The starting design was a nanobody modelled against a domain of the yeast histidine protein kinase SLN1. It sat across a helix and a neighbouring strand of the target, holding on mainly through CDR3 and the framework beside it. All structures and binding outcomes described here were computed, and none was measured.

Target sequence: GPGDISHLRVLVAEDNLVNQEVISRMLKQEGITNLTMACNGAKAIDFVKESIENNENFDLIFMDVQMPEVDGLKATKMIRKNLQYNKPIIALTAFADESNVKECLNSGMSGFITKPISKTNIKKVLVEFLSN

Starting nanobody: QVQLVESGGGLVQPGGSLRLSCVDSRSVSSSYEKNWYRQAPGKERELVAALTKGGSTSYADSVKGRFTISRDNAKNTVYLQMRDLKPEDTAVYYCNLISYELGAFAPWGQGTQVTVSS

Residues are numbered sequentially along each chain, not by an antibody scheme. In CDR3, the binder's Phe105 lay against the target's Val101, Cys104, Leu105 and the stretch from Met109 to Phe112. Backbone hydrogen bonds joined it to target Ser110, and binder Gly103 to target Phe112. The binder's Tyr37, Asn96, Ile98 and Trp108 gathered around target Leu105, while its framework Arg45 hydrogen-bonded to target Asn106. In CDR1, Glu33 formed a salt bridge with target Lys102 but also lay near the like-charged target Glu98.

The first variant made two changes in the binder's CDR3, Leu97→Gly + Tyr100→Trp. Leu97 had no steady contact with the target, and Tyr100 rested on target Val101. The variant was predicted to bind more tightly and became the current lead. Trp100 spread over the target's Glu98, Val101 and Phe112, Gly97 grazed target Leu105, and binder Arg45 gained a hydrogen bond to the backbone of target Asn106. The larger ring probably covered more nonpolar surface, although glycine may also have helped the loop settle.

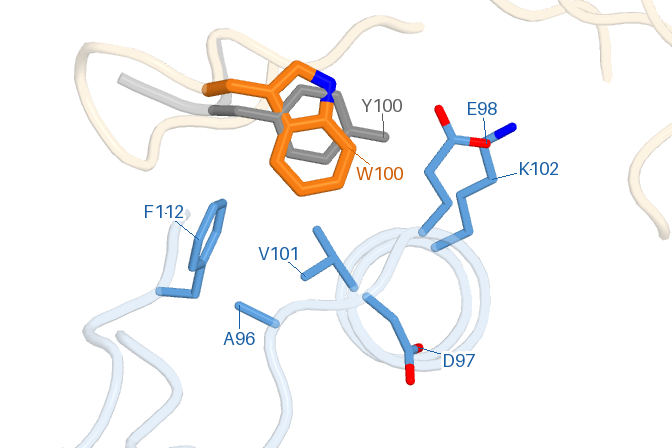
Tyr100→Trp near target Glu98, Val101 and Phe112, with the old side chain in gray, the new one in orange and target residues in blue. Each close-up shows one of several predicted models, with close polar atoms joined by dashes; only those that persist from model to model count as bonds in the text.

Next came Ile98→Leu + Ser99→Asp, also in CDR3. Ile98 lay against the target's Val101, Lys102 and Leu105, whereas Ser99 only brushed target Phe112. Predicted affinity was lower. Leu98 kept only Val101, and Asp99 made no lasting contact. Moving the side-chain branch may have spoiled the fit to the helix, though the added charge could also have contributed.

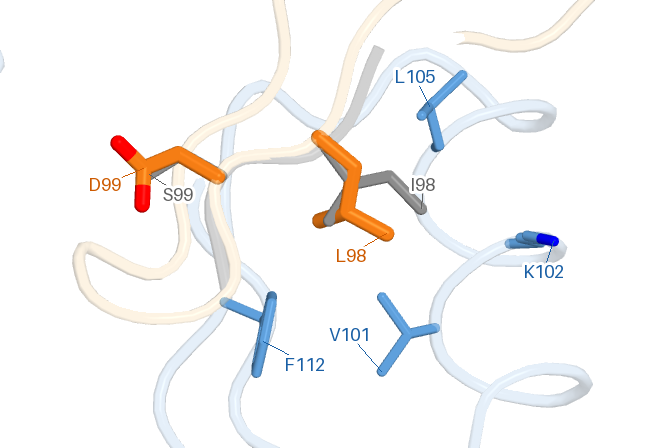
Ile98→Leu + Ser99→Asp beside target Val101, Lys102, Leu105 and Phe112.

Ala104→Lys replaced a small CDR3 residue that lightly touched the target's Ser110 to Phe112, Glu128 and Phe129. This was a better predicted binder and took over as the current lead. Lys104 formed a salt bridge with target Glu128, hydrogen-bonded to its backbone and lay against target Phe129. Lysine seemed to suit the site because its charged tip and hydrocarbon stem each found a partner.

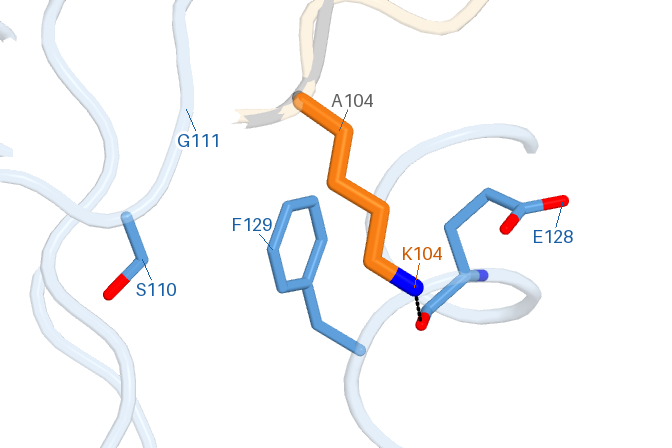
Ala104→Lys with target Ser110, Gly111, Glu128 and Phe129.

Ile98→Leu + Phe105→Trp altered both the binder's contact with the target helix and its ring lying between helix and strand. The variant was much less likely to bind, by the model, and no reliable pose emerged. Tryptophan may have been too bulky, but Leu98 had already appeared in a weaker variant and could have shared the blame.

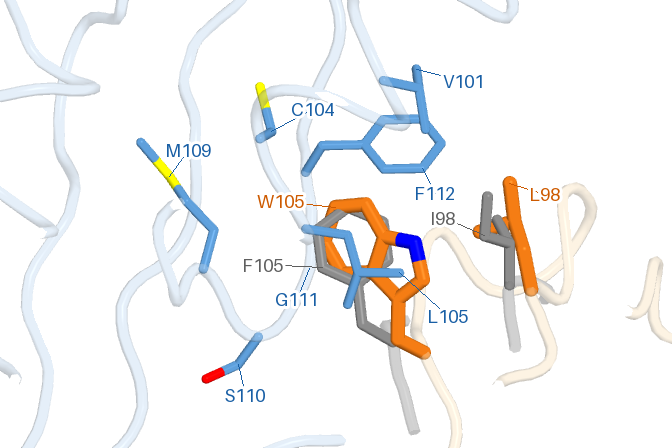
Phe105→Trp + Ile98→Leu near target Val101, Cys104, Leu105 and Met109 to Phe112.

Ile98→Val + Phe105→Ser put smaller side chains at the same two binder positions, both of which touched target Val101 and Leu105. The pair was predicted to be severely damaging, and the nanobody could not be placed with confidence. The loss of so much nonpolar surface was a plausible cause.

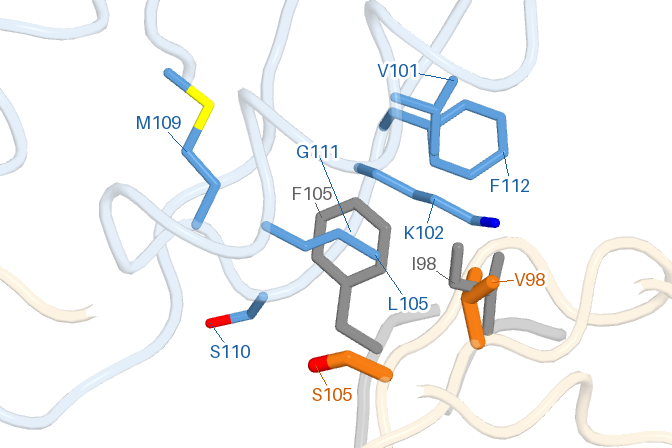
Phe105→Ser + Ile98→Val near target Val101, Lys102, Leu105 and Phe112.

Asn35→Gly + Ala50→Trp changed the binder's CDR1 and CDR2. Both old residues grazed target Lys102, and Asn35 also grazed target Leu105. Predicted affinity was higher, and both changes were carried into the current lead. Trp50 packed against Lys102, Gly35 made no steady contact, and binder Glu33 lost its salt bridge to that lysine. An aromatic face can shelter a lysine's long side chain, and glycine may have made room for the ring, but their contributions were not separated.

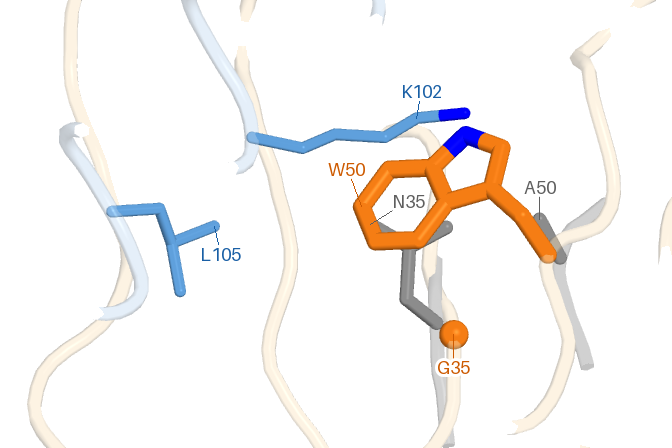
Ala50→Trp + Asn35→Gly beside target Lys102 and Leu105.

Phe105→Tyr added a single hydroxyl to the binder ring that sat among target Val101, Cys104, Leu105 and the adjoining strand. The variant was predicted to bind more weakly. Tyr105 kept all those contacts and added a hydrogen bond to the backbone of target Val101, while binder Ile98 reached target Phe112. One possible explanation was that the new bond did not repay the cost of taking a hydroxyl out of water.

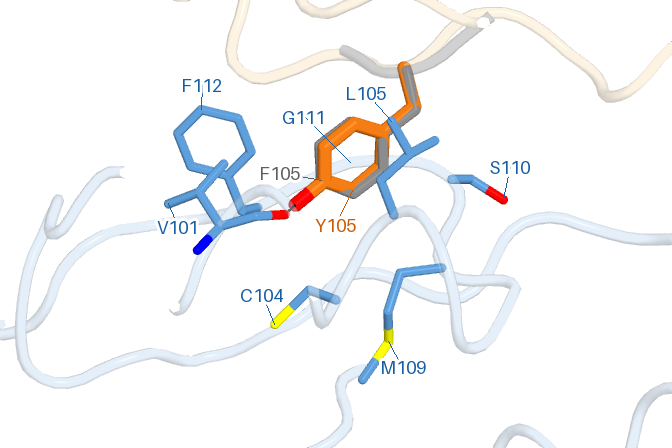
Phe105→Tyr among target Val101, Cys104, Leu105 and Met109 to Phe112.

Trp50→Ala + Trp100→Tyr restored two of the binder's original residues. Trp50 had rested on target Lys102, and Trp100 on target Glu98, Val101 and Phe112. The result was a poorer predicted binder. Ala50 hardly reached Lys102, Tyr100 retained only Val101, and binder Tyr37 no longer packed against target Asn106. This suggested that at least one of the large rings mattered.

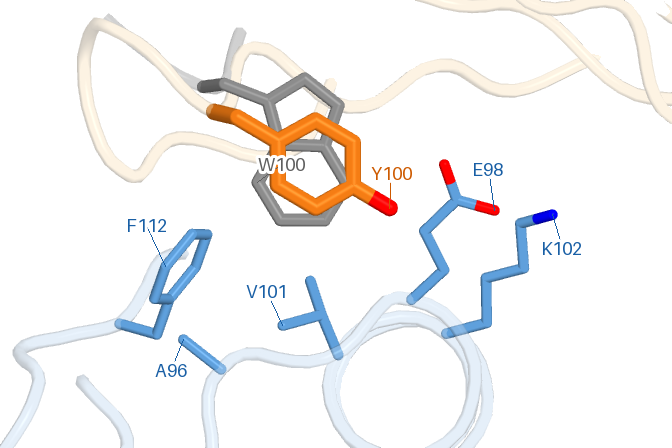
Trp100→Tyr with target Glu98, Val101, Lys102 and Phe112.

In Asn96→Pro + Phe105→Ile, both replaced CDR3 residues had touched target Leu105, with Phe105 also spanning the surrounding pocket. Predicted affinity was far lower. Pro96 still met Leu105, and Ile105 held most of the pocket but lost target Val101. Binder Arg45 gave up a backbone hydrogen bond to target Asn106, though Ile98 and Trp100 gained contacts. Isoleucine may have filled the pocket less well, and proline may have strained the base of the loop.

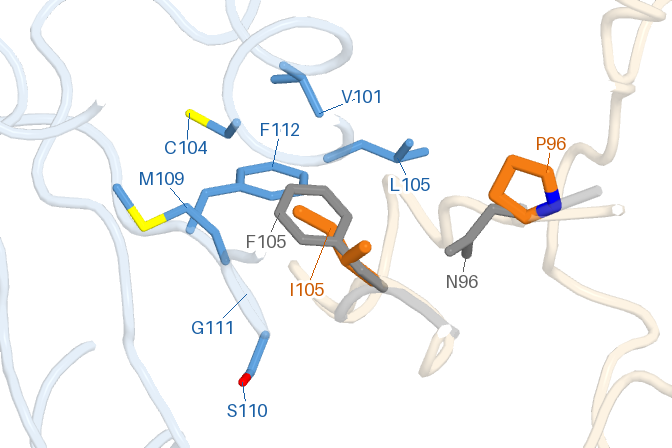
Phe105→Ile + Asn96→Pro near target Val101, Cys104, Leu105 and Phe112.

Ser58→Val + Leu102→Phe involved the binder's periphery, where Ser58 in CDR2 skimmed target Lys102 and Leu102 in CDR3 skimmed target Lys124 and Glu128. The variant was less likely to bind, by the model. Val58 had no stable contact, and Phe102 touched as lightly as leucine had, so the contacts offered little explanation.

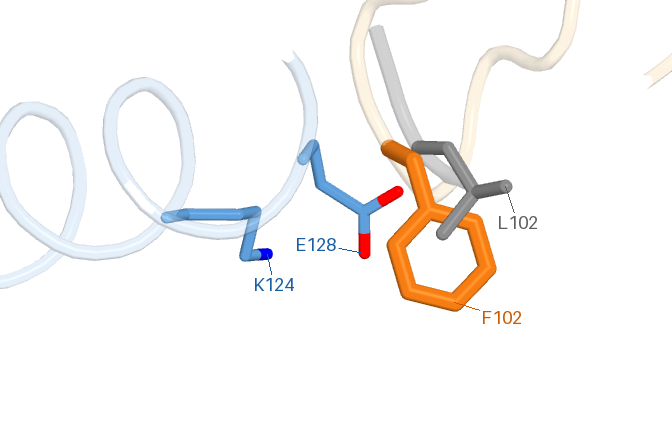
Leu102→Phe, from the paired change, beside target Lys124 and Glu128.

Leu102→Phe was then made alone, at the same loose contact with target Lys124 and Glu128. It was predicted to be tolerated, with about the same affinity, and the current lead stayed as it was. The ring now packed against Lys124 to no evident benefit. The previous loss therefore probably came from Ser58→Val or from the combination.

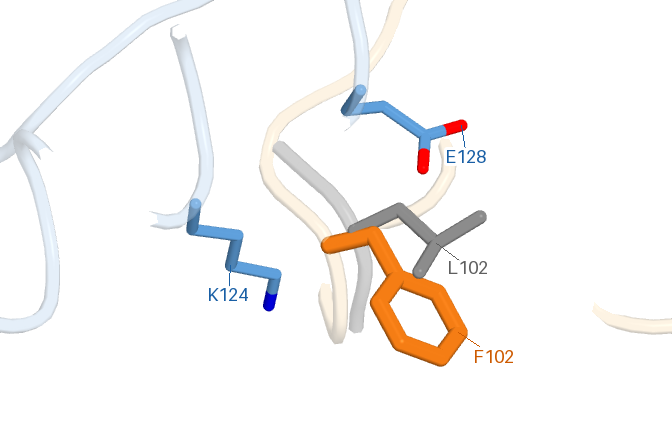
Leu102→Phe alone, beside target Lys124 and Glu128.

Thr52→Phe + Ile98→Phe introduced two aromatic rings into the binder. Thr52 in CDR2 had faint contact with target Glu98, and Ile98 rested on target Val101 and Leu105. This was a far poorer predicted binder, with no dependable pose. Either ring might have crowded the helix.

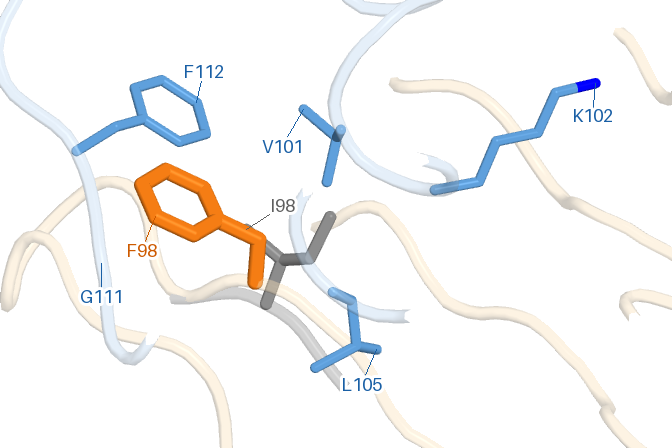
Ile98→Phe near target Val101, Lys102, Leu105 and Phe112.

Gly103→Val + Phe105→Val changed the two CDR3 residues whose backbones bonded to target Phe112 and Ser110. The variant was predicted to bind much more weakly. Both bonds survived, and Val103 reached the target's Ile113, Lys124, Val125 and Glu128. However, Val105 lost the target's Val101, Cys104, Met109 and Gly111. Other contacts shifted, with binder Arg45 and Glu101 each losing a hydrogen bond. New packing at the edge apparently could not offset an underfilled pocket or a disturbed loop.

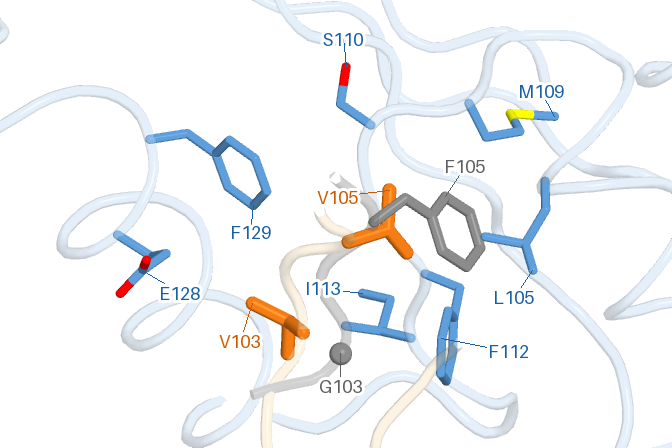
Phe105→Val + Gly103→Val with target Leu105, Ser110, Phe112, Ile113 and Glu128.

Glu33→Arg reversed the charge of the CDR1 residue lying close to the target's acidic Glu98. The change was predicted to be damaging. Arg33 did form a salt bridge with Glu98, and binder Leu47 gained contact with target Lys102, so the contacts did not account for the loss. An exposed salt bridge may simply have been worth little here.

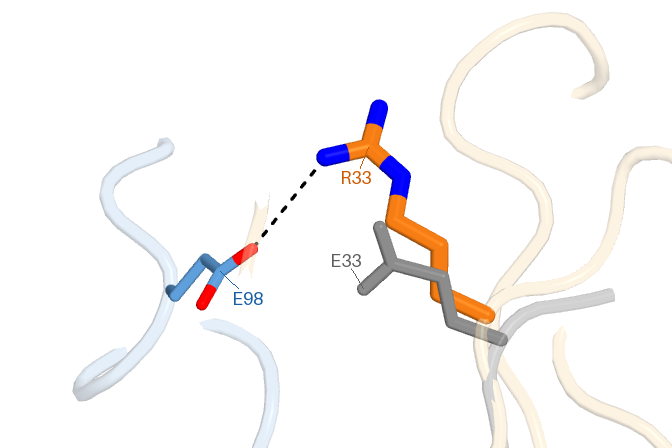
Glu33→Arg beside target Glu98.

Lys104→Arg + Phe105→Thr altered the binder's contact with target Glu128 and Phe129, together with the neighbouring ring in the pocket. Predicted affinity was much lower, and no trustworthy pose was found. Since arginine kept the positive charge, the small, polar threonine was the likelier cause.

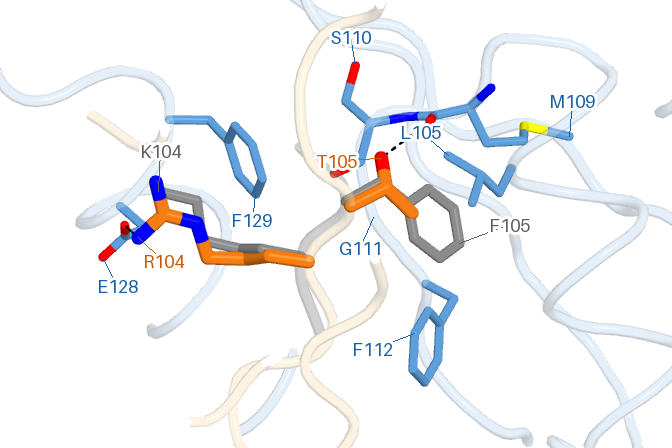
Phe105→Thr + Lys104→Arg near target Leu105, Phe112, Glu128 and Phe129.

Ser58→Gly + Phe105→His combined a change at the binder's light contact with target Lys102 and one in the pocket beside target Leu105. The variant was far less likely to bind, by the model, and its position was uncertain. Histidine's smaller, polar ring probably suited the pocket poorly, although an effect of the glycine could not be excluded.

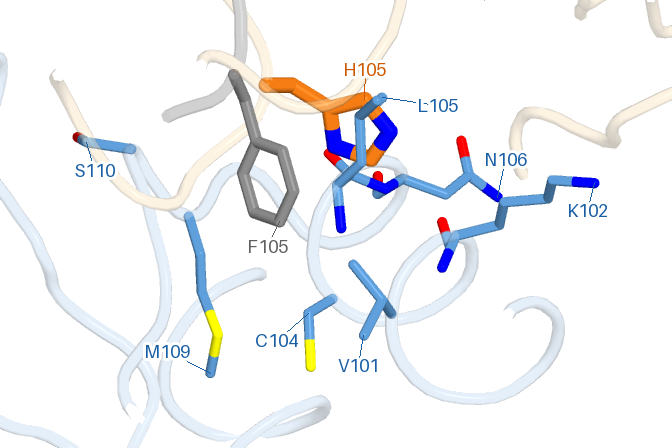
Phe105→His, with the variant laid onto the earlier design's pose, near target Val101, Cys104, Leu105 and Met109.

Trp50→Ala + Gly97→Leu returned another pair of binder positions to their starting residues. Trp50 had packed against target Lys102, while Gly97 only grazed target Leu105. The variant was predicted to bind far more weakly. Ala50 scarcely met Lys102, and Leu97 found no steady partner. The binder's Tyr37 and Arg45 lost contacts with target Asn106, and its Glu101 lost a backbone hydrogen bond to target Lys124. The loss was larger than when Ala50 came with Tyr100, hinting that Gly97 helped CDR3 adopt a suitable shape.

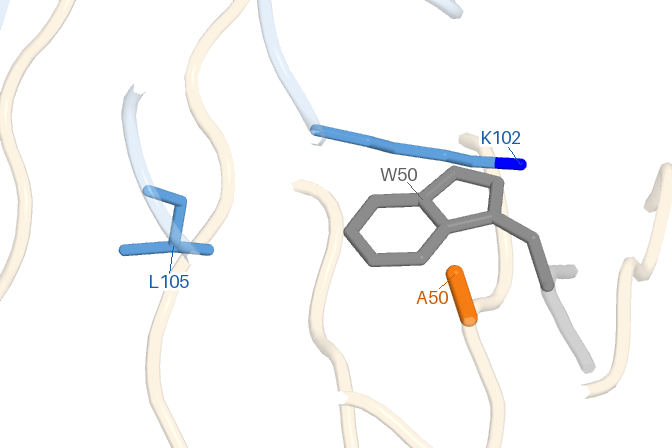
Trp50→Ala beside target Lys102 and Leu105.

The best design overall carried Asn35→Gly + Ala50→Trp + Leu97→Gly + Tyr100→Trp + Ala104→Lys. It was predicted to bind far more tightly than the starting nanobody, and its interface was modelled with confidence.

Final nanobody: QVQLVESGGGLVQPGGSLRLSCVDSRSVSSSYEKGWYRQAPGKERELVAWLTKGGSTSYADSVKGRFTISRDNAKNTVYLQMRDLKPEDTAVYYCNGISWELGKFAPWGQGTQVTVSS

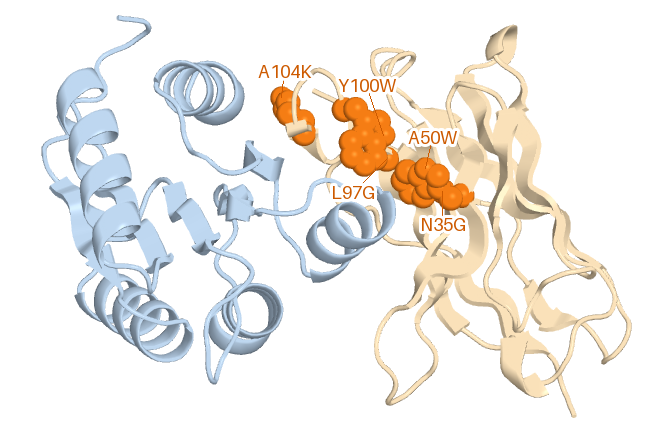
The whole final complex, with the target in pale blue, the binder in pale orange and the side chains that differ from the start as orange spheres.

For this target, the predictions favored a nonpolar core around its Val101, Leu105 and Phe112. The binder served that core best with phenylalanine at 105 and isoleucine at 98, alongside backbone hydrogen bonds from positions 103 and 105 to target Phe112 and Ser110. Around it, the model preferred tryptophan at binder 100 with glycine at 97, tryptophan at 50 over target Lys102 with glycine at 35, and lysine at 104 facing target Glu128 and Phe129. The framework's Tyr37, Arg45 and Trp108 completed the hold on target Leu105 and Asn106.

The predictions argued against replacing binder Phe105 or Ile98, although only Phe105→Tyr was tested alone. They also disfavored arginine at binder 33 and possibly valine at 58, while phenylalanine at 102 brought no gain. An extra hydrogen bond or salt bridge was not enough in itself to raise predicted affinity.